The target is a DUF4783 domain-containing protein from Bacteroidota.

Target sequence: MKQILTLLVVFFAYTAYSQNTEALISGLKNGSAAAVAKHFEANIELTLGKNSSAYSKQQAEAVLRNYFTKNSVKGFELKHQGTSPEGSKYLVGTLQTANGNFNTYAYGKAANGMFLVRELRIEE

Starting antibody Fv, with heavy (H:) and light (L:) chains each numbered sequentially: VH: QVQLQQSGAELVKPGASVKLSCKASGYTFTSHTIYWVKQRPGQGLEWIGEINPGSDYTNFNEKFKSKATLTVDKSSSTAYMQLSSLTSEDSAVYYCTRSGDGTYWGQGTLVTVSA VL: DIQMTQSPASLSVSVGETVTITCRASENIKRYLAWYQQKQGKSPQLLVYAAHFLEDGVPSRFSGSGSGTQYSLKINSLQSEDFGSYYCQHFSVYTSTFGGGTKLEIK

Computed backbone of the complex, before any changes:
């Protein structure tokens, strides 16, 4: 009974991590600035095309929303993701838009079952 | 667990065609592009091209544009590469891999072109 | 098309030495680069992704660095299991290009 409970807890925790990472990916895939910004740390470095700056979480959402308005998202292909032993986490993928496809990179940490993003780049 | 299972070794004659398969499992097949890579004995890796199963989009290394044809079967989660007009230069191991992922490679398919 | 120039083509070294393998890109590839190790008769195995990030399970004696057009893989205190072939790969939304490879042999 204890071993079955331990297995279920570990499985549930792994599934929760996977679902939260998939929530960020789904936000990117659907071009939802609100869904993506839920993952932002309080301060985030945001690179959109040639423009790069540090923003508050709220301002970054607004800037990202404007970007998605100008670049209608068709989808997102995850290329790779990883987590280091000290909790650093990243993903790399391709954002597919009406204006072309863009390399996409997110970096931050895994905390409280969530990928908390410190840096997001969408660039040619 | 993501797996890419490739078809078995092929012994073929010059001038013939061969169709190699790469069966994907453990992920949503239409969500990732498949790369094909050539490696001749004792030599380096060459990117042949890619196919996106979700969009039917393909890209090729110019060197292979007339040599390779890439297709998919979504219902079986299988990618295919057909190599045409085979010569001895086509004798190699051919890999499939999820594009840019780097972690998931097929085991390779040896193609030997011999008279 | 982006060209990747990898050097050296081969290297004969002893266990315990430090090795640096380099890749130069024909244009700025913005760290969209991976490093692979390939043992004879096996598929390539990922070592470093996005120029800097060590893949889970890869020993810490491996490290990647670089930006722009110049990238390096460094192996500190080489071990007997590190001999084999090494490749860089540039990846992008439309293309991929491998470096020519580096064969690392026991002296």
């Amino acid at each position: 009974m204890k071993q079955i409970l331990t297995l279920l807890v570990v499985f549930f925790a792994y599934t929760a991590y996977s679902q939260n990472t998939e929530a960020l990916i789904s936000g990117l895939k659907n071009g939802s600035a609100a869904a993506v910004a839920k993952h932002f740390e309080a301060n985030i470095e945001l690179t959109l095309g040639k423009n790069s700056s540090a923003y508050s979480k709220q301002q970054a959402e607004a800037v990202l929303r404007n970007y998605f308005t100008k670049n209608s998202v068709k989808g997102f292909e995850l290329k790779h993701q990883g987590t280091s032993p000290e909790g650093s986490k990243y993903l790399v993928g391709t954002l597919q838009t009406a204006n072309g496809n863009f390399n996409t990179y997110a970096y931050g940490k895994a905390a409280n079952g969530m990928f908390l993003v410190r840096e997001l780049r969408i660039e040619e | 667990q993501v797996q890419l299972q490739q078809s078995g070794a092929e012994l073929v004659k010059p001038g013939a065609s061969v169709k190699l398969s790469c069966k994907a499992s453990g992920y949503t097949f239409t969500s990732h592009t498949i790369y094909w890579v050539k490696q001749r004995p004792g030599q380096g890796l060459e990117w042949i091209g890619e196919i996106n199963p979700g969009s039917d989009y393909t890209n090729f290394n110019e060197k292979f544009k007339s040599k390779a044809t890439l297709t998919v079967d979504k219902s079986s989660s299988t990618a295919y590469m057909q190599l045409s007009s085979l010569t001895s230069e086509d004798s190699a191991v051919y890999y499939c891999t999820r594009s840019g992922d780097g972690t998931y490679w097929g085991q390779g398919t040896l193609v030997t072109v011999s008279a | 098309d982006i060209q990747m120039t990898q050097s050296p083509a081969s290297l004969s070294v002893s266990v315990g030495e430090t090795v640096t393998i380099t890749c130069r890109a024909s244009e700025n590839i913005k760290r969209y680069l991976a490093w692979y190790q390939q043992k004879q008769g096996k598929s390539p195995q990922l070592l470093v992704y996005a120029a800097h990030f060590l893949e889970d399970g890869v020993p810490s004696r491996f490290s990647g660095s670089g930006s722009g057009t110049q990238y390096s893989l460094k192996i500190n205190s080489l071990q007997s299991e590190d001999f084999g072939s090494y490749y860089c790969q540039h990846f992008s939304v439309y293309t991929s290009t491998f470096g020519g490879g580096t064969k690392l042999e026991i002296k």

All structures and outcomes here are computed predictions, not laboratory measurements.

## Variant 1: L:Y32N

In the starting design, L:Tyr32 of CDR-L1 packs against target Val92, Asn103 and Glu123 and hydrogen-bonds to Glu123. Replacing it with asparagine is predicted to destabilize the complex strongly, and no reliable binding mode emerges. Asparagine can form hydrogen bonds, but probably lacks the reach and broad surface of the ring.

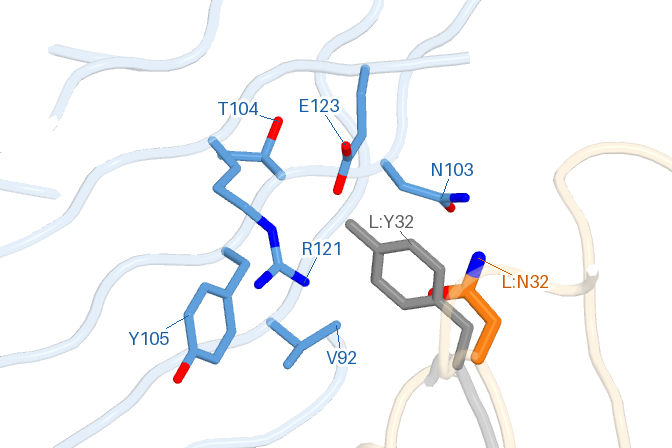
L:Y32N laid onto the earlier pose near target Val92, Asn103 and Glu123, with the old side chain gray, the new one orange and target residues blue. Throughout, dashed lines are the polar contacts of just the one model drawn; the description keeps to bonds found in a majority of the models.

## Variant 2: H:D101S, L:S92N, L:T95S

H:Asp101 of CDR-H3 hydrogen-bonds to target His80. In CDR-L3, L:Ser92 grazes target Asn103, and L:Thr95 makes no lasting contact. Together the substitutions are predicted to stabilize the complex, and all are carried forward.

H:Ser101 only brushes target Lys79 and His80, L:Asn92 lightly touches Lys79 and Asn103, and L:Ser95 makes no steady contact. These contacts do not explain the gain, and no single substitution can be credited.

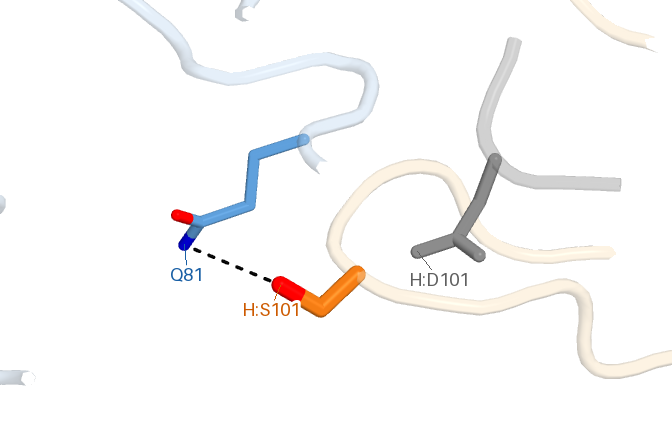
H:D101S near target Gln81, with the old binder laid onto the new pose.

## Variant 3: H:S101E, L:F53Y, L:F91Y

H:Ser101 lies at the edge of target Lys79 and His80, L:Phe53 packs against target Tyr90 and Tyr107, and L:Phe91 grazes target Lys79 and Val92. The prediction is a strongly destabilized complex with no dependable pose. The added charge or either new hydroxyl may be hard to accommodate, but their effects cannot be separated.

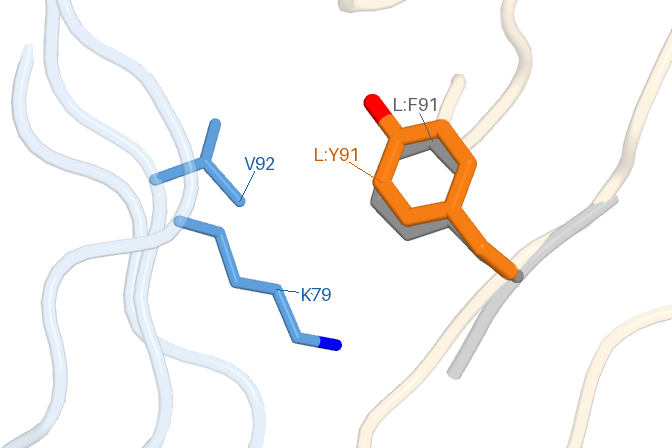
L:F91Y laid onto the earlier pose beside target Lys79 and Val92.

## Variant 4: L:Y32V

In the best design so far, L:Tyr32 rests against target Asn103 and Glu123, with a hydrogen bond to the latter. Valine is predicted to destabilize the complex severely, leaving its pose uncertain. A small polar residue and a small hydrophobic one have now both fared poorly, suggesting that the site needs tyrosine's length and ring, and perhaps its hydroxyl.

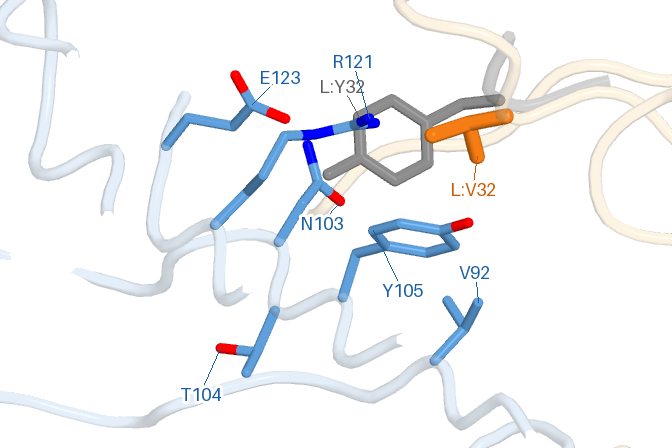
L:Y32V laid onto the earlier pose near target Val92, Asn103 and Glu123.

## Variant 5: H:S31V, L:R31P, L:V93S

H:Ser31 just reaches target Glu77, and L:Arg31 sits near the like-charged target Arg121. L:Val93 packs against target Thr94, Asn101, Phe102 and Asn103, and makes a backbone hydrogen bond to Asn103. This combination is predicted to destabilize the complex greatly, and yields no credible pose. Any relief of charge repulsion may be outweighed by lost valine packing or by proline distorting CDR-L1.

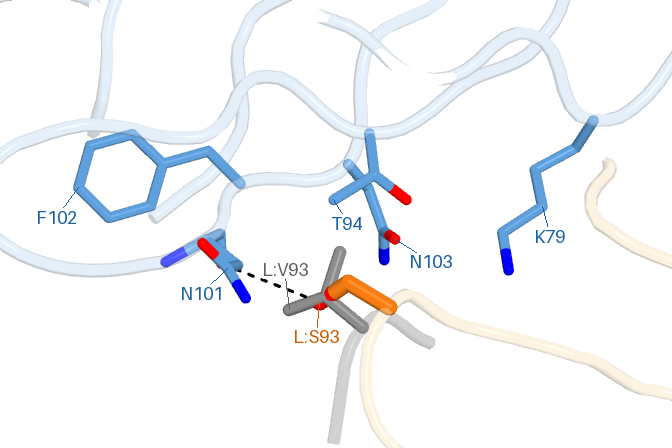
L:V93S with target Thr94, Asn101, Phe102 and Asn103.

## Variant 6: L:Y49H

The framework residue L:Tyr49 lies against target His80, Tyr90 and Val92. Histidine here is predicted to destabilize the complex.

The smaller ring still packs against His80 and Tyr90 and hydrogen-bonds to Tyr90, but it misses Val92. Nearby, L:Phe53 picks up target Ser88 and Lys89, while H:Ser99 loses its hydrogen bond to target Glu77. The new contacts apparently do not make up for tyrosine's wider coverage.

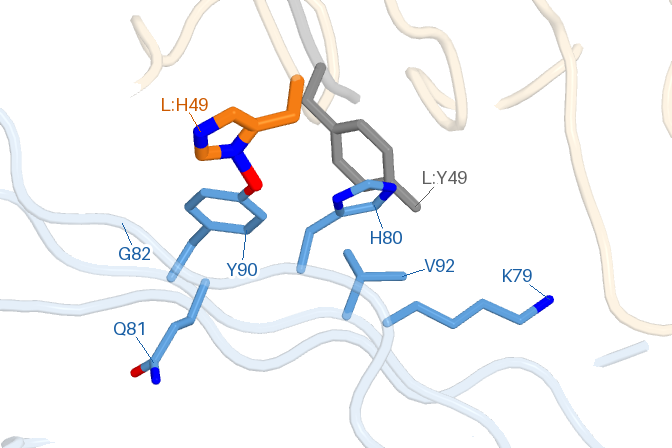
L:Y49H among target His80, Tyr90 and Val92.

## Variant 7: H:T103I

H:Thr103 of CDR-H3 hydrogen-bonds to target His80. With isoleucine, the complex is predicted to be strongly stabilized, and this variant becomes the best design so far.

H:Ile103 packs against His80. L:Phe91 now packs against target Lys79 and Val92, and L:Lys30 hydrogen-bonds to the backbone of target Glu124, although the H:Ser99 bond to target Glu77 is lost. Isoleucine keeps threonine's β-branched shape while adding nonpolar surface, which probably covers the histidine ring better and helps seat the rest of the interface.

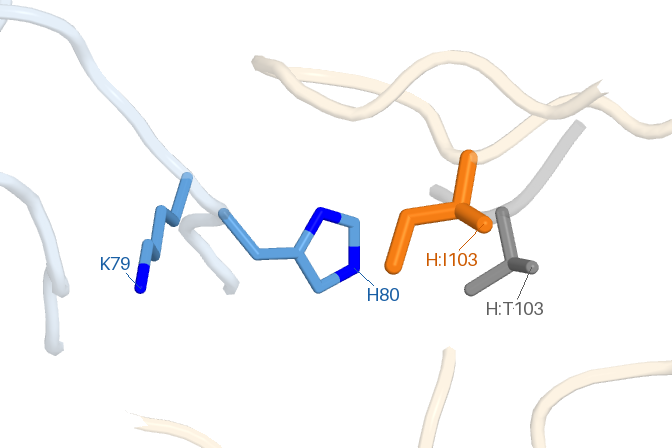
H:T103I beside target Lys79 and His80.

## Variant 8: H:I103W, L:A50V, L:F91S

H:Ile103 packs against target His80, L:Ala50 skims target Tyr90 and Val92, and L:Phe91 packs against target Lys79 and Val92. Changing all three is predicted to destabilize the complex.

L:Val50 gains packing against target Tyr90 and Tyr105, and L:Lys30 trades its bond to target Glu124 for a salt bridge with Glu123. However, H:Trp103 only grazes Lys79 and His80, and L:Ser91 scarcely reaches Lys79. The packing lost at these positions plausibly outweighs the gains.

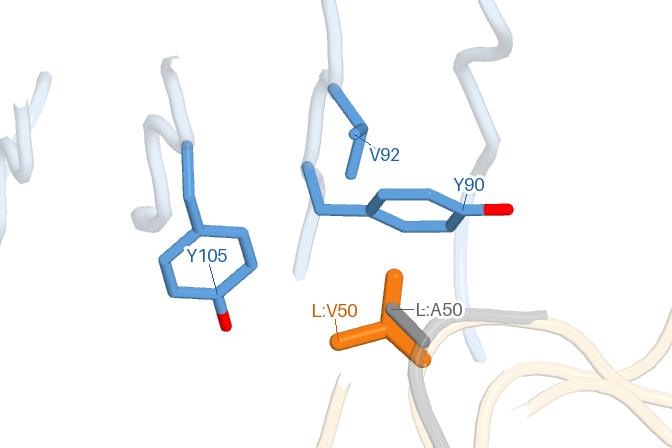
L:A50V near target Tyr90, Val92 and Tyr105.

## Variant 9: H:I103Q, L:K30Q, L:F53L

H:Ile103 covers target His80, and L:Lys30 hydrogen-bonds to target Arg121 through its own backbone and also to the backbone of Glu124. L:Phe53 sits against target Tyr90, Tyr105 and Tyr107. A large destabilization is predicted, with no well-defined pose. Leucine may match the tyrosine cluster less well than a flat ring, though either glutamine could also be responsible.

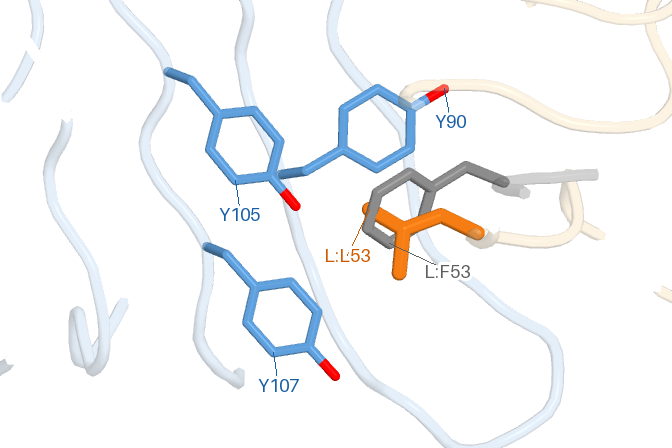
L:F53L with target Tyr90, Tyr105 and Tyr107.

## Variant 10: L:N92R

L:Asn92 now makes a backbone hydrogen bond to target Lys79. Arginine is predicted to destabilize the complex strongly, and the binder finds no convincing placement. A backbone bond could in principle survive the substitution, so the likelier trouble is a long, positive side chain crowding or repelling the lysine.

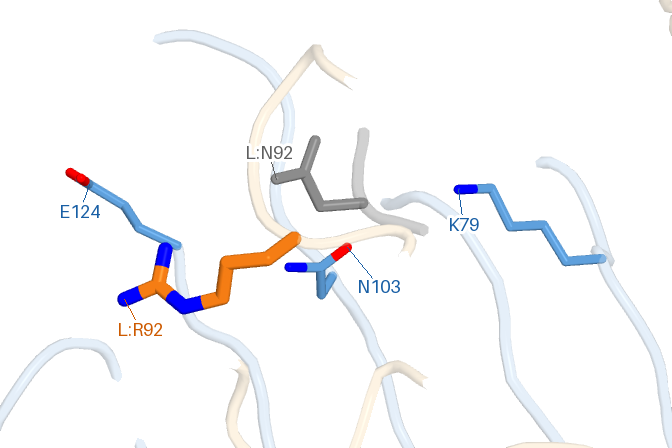
L:N92R laid onto the earlier pose near target Lys79, Asn103 and Glu124.

## Variant 11: H:Y35K, H:G100M, H:I103A

H:Tyr35 lightly touches target Lys79. H:Gly100 pairs backbone to backbone with Lys79 and also bonds through its backbone to target His80, against which H:Ile103 packs. These substitutions are predicted to destabilize the complex severely, and no trustworthy pose remains. Each is a possible cause: lysine brings like charge toward Lys79, methionine adds bulk where the backbones meet, and alanine offers His80 little surface.

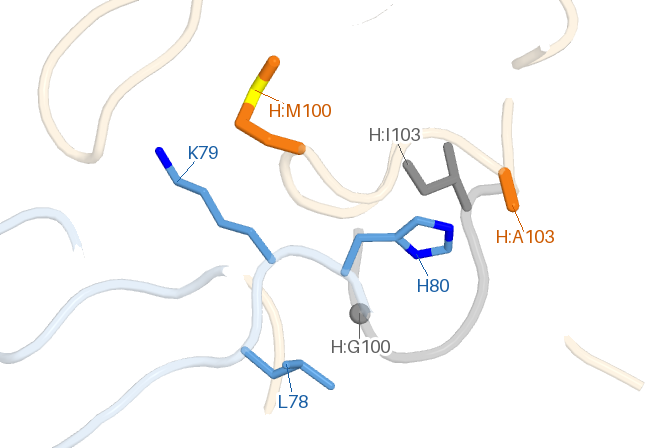
H:G100M and H:I103A laid onto the earlier pose along target Leu78, Lys79 and His80.

## Variant 12: L:Y49T

L:Tyr49 still spans target His80, Tyr90 and Val92. With threonine in its place, the complex is predicted to be strongly destabilized.

L:Thr49 hydrogen-bonds to His80 and packs against His80 and Tyr90, but, like histidine, it loses Val92. L:Phe91 gains contact with His80, while L:Leu46 and H:Gly100 lose their packing and backbone bond to it, respectively. The short side chain seems to let the surroundings of His80 rearrange unfavorably.

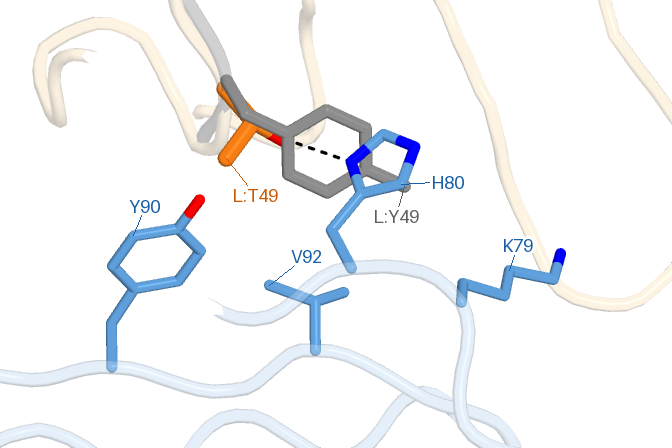
L:Y49T among target His80, Tyr90 and Val92.

## Variant 13: H:S101D

H:Ser101 makes only glancing contact with target Leu78, His80 and Gln81. Restoring the original aspartate is predicted to stabilize the complex, and the substitution is kept.

H:Asp101 brushes the same residues, and L:Val93 loses a backbone hydrogen bond to target Asn103, so the contacts do not account for the improvement. The result hints that the gain in variant 2 came from its light-chain substitutions, although the background has since changed.

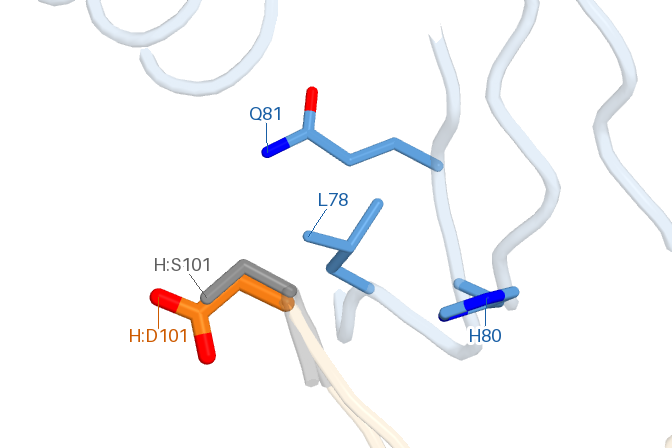
H:S101D near target Leu78, His80 and Gln81.

## Variant 14: L:Y49N

Asparagine replaces L:Tyr49, the ring that contacts target His80, Tyr90 and Val92. This is predicted to destabilize the complex greatly.

L:Asn49 packs against His80 and Tyr90 and hydrogen-bonds to His80, but Val92 is again out of reach. L:Glu55 and H:Gly100 lose hydrogen bonds to His80, and L:Phe53 exchanges target Tyr105 for Ser88. Every smaller residue tried here adds a hydrogen bond yet fares worse, which suggests that filling the space matters more.

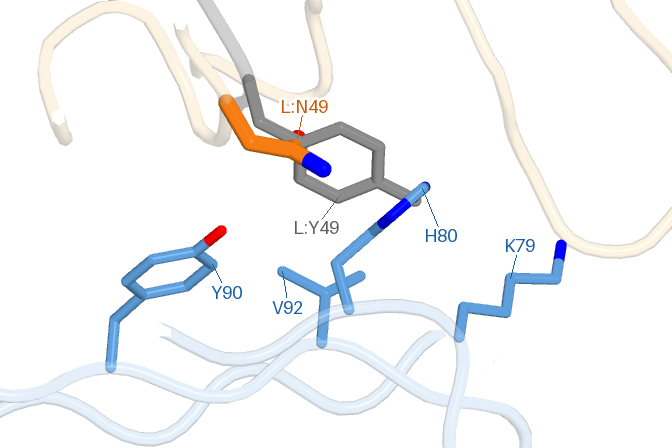
L:Y49N among target His80, Tyr90 and Val92.

## Variant 15: H:H32R, H:I103H, L:Y49N

H:His32 grazes target Glu77, H:Ile103 packs against target His80, and L:Tyr49 covers target His80, Tyr90 and Val92. The predicted result is a strongly destabilized complex.

The binder shifts on the target. H:Arg32 only brushes target Leu78, H:His103 keeps the His80 packing, and L:Asn49 hydrogen-bonds to Tyr90 but misses Val92. L:Glu55 and H:Gly100 again lose bonds to His80. Since L:Y49N alone has a large effect, it may explain this outcome, and little can be concluded about the heavy-chain substitutions.

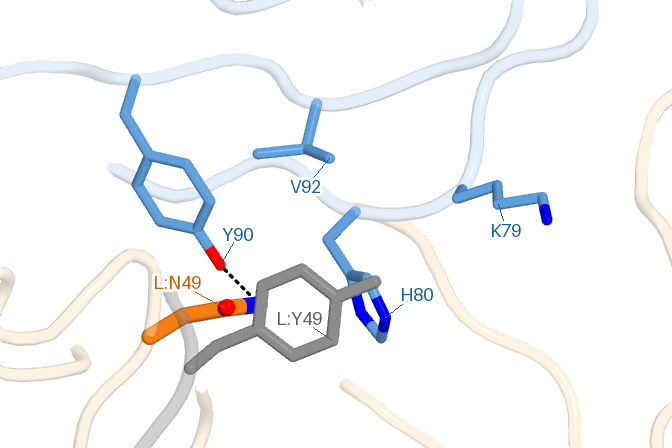
L:Y49N with target Lys79, His80, Tyr90 and Val92.

## Variant 16: H:Y35D, L:N92H, L:V93T

H:Tyr35 grazes target Lys79, to which L:Asn92 makes a backbone hydrogen bond. L:Val93 packs against target Thr94, Asn101, Phe102 and Asn103. Jointly, the substitutions are predicted to destabilize the complex strongly.

L:Thr93 keeps valine's packing and adds a hydrogen bond to the Asn101 backbone. H:Asp35 has no steady contact, and L:His92 loses Lys79, merely touching Asn103. Lys79 gains a salt bridge with H:Glu50 but loses the packing of L:Phe91. This reorganization around the lysine may be the cost, though no substitution is isolated.

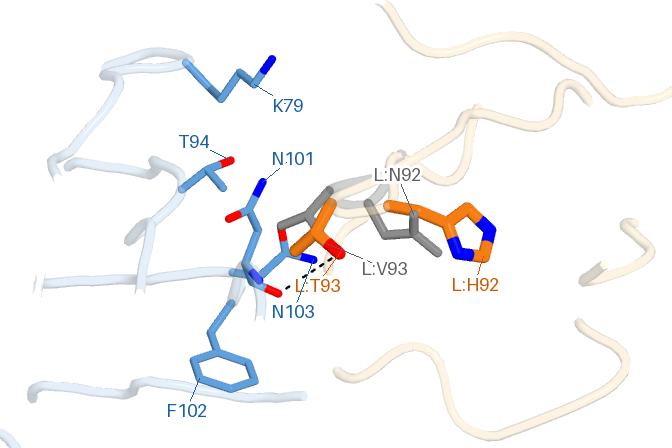
L:V93T and L:N92H near target Lys79, Thr94, Asn101, Phe102 and Asn103.

## Variant 17: H:G100R

H:Gly100 forms backbone-to-backbone hydrogen bonds with target Lys79 and His80. Arginine is predicted to destabilize the complex severely, and no reliable pose is found. Glycine probably allows the close approach and loop shape that this pairing requires. Bulk would also fit the result with methionine in variant 11, and arginine adds a positive charge near Lys79.

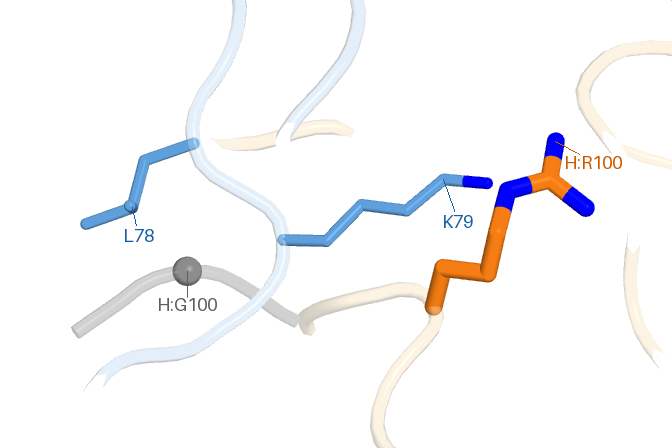
H:G100R laid onto the earlier pose beside target Leu78 and Lys79.

## What the target wants from a binder

The best design overall is variant 13, which differs from the start by H:T103I, L:S92N and L:T95S. Its interface is modelled with confidence, and its complex is predicted to be far more stable than the starting one.

Final sequence: VH: QVQLQQSGAELVKPGASVKLSCKASGYTFTSHTIYWVKQRPGQGLEWIGEINPGSDYTNFNEKFKSKATLTVDKSSSTAYMQLSSLTSEDSAVYYCTRSGDGIYWGQGTLVTVSA VL: DIQMTQSPASLSVSVGETVTITCRASENIKRYLAWYQQKQGKSPQLLVYAAHFLEDGVPSRFSGSGSGTQYSLKINSLQSEDFGSYYCQHFNVYSSTFGGGTKLEIK

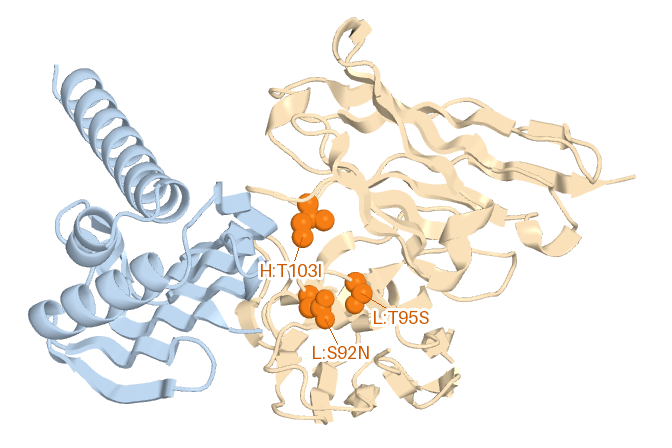
The whole final complex, with the target pale blue, the binder pale orange and the side chains that differ from the start shown as orange spheres.

The predictions favor a binder that closely surrounds target Lys79 and His80. Glycine at H:100 pairs with their backbone, and isoleucine at H:103 serves His80 better than a hydrogen-bonding threonine. L:Leu46 and L:Glu55 also contact His80, while L:Phe91 and the backbone of L:Asn92 engage Lys79. Aspartate is preferred to serine at H:101, for reasons the contacts leave unclear.

Across the neighboring strands, the predictions favor large aromatic side chains. Tyrosine at L:49 spans target His80, Tyr90 and Val92, and tyrosine at L:32 reaches target Val92, Asn103 and Glu123. L:Phe53 against the target's tyrosine cluster and L:Val93 against Thr94 and Asn101 to Asn103 also look worth keeping, though neither was changed alone. At the edges, H:Thr33 and H:Asn52 hydrogen-bond to target Glu77, and L:Tyr94 and L:Lys30 to the backbone of target Asn101 and Glu124, respectively.

The predictions disfavor smaller residues at L:32 and L:49, bulk at H:100, and arginine at L:92 beside target Lys79. At L:49 in particular, a new hydrogen bond is not expected to repay the loss of a well-fitted ring.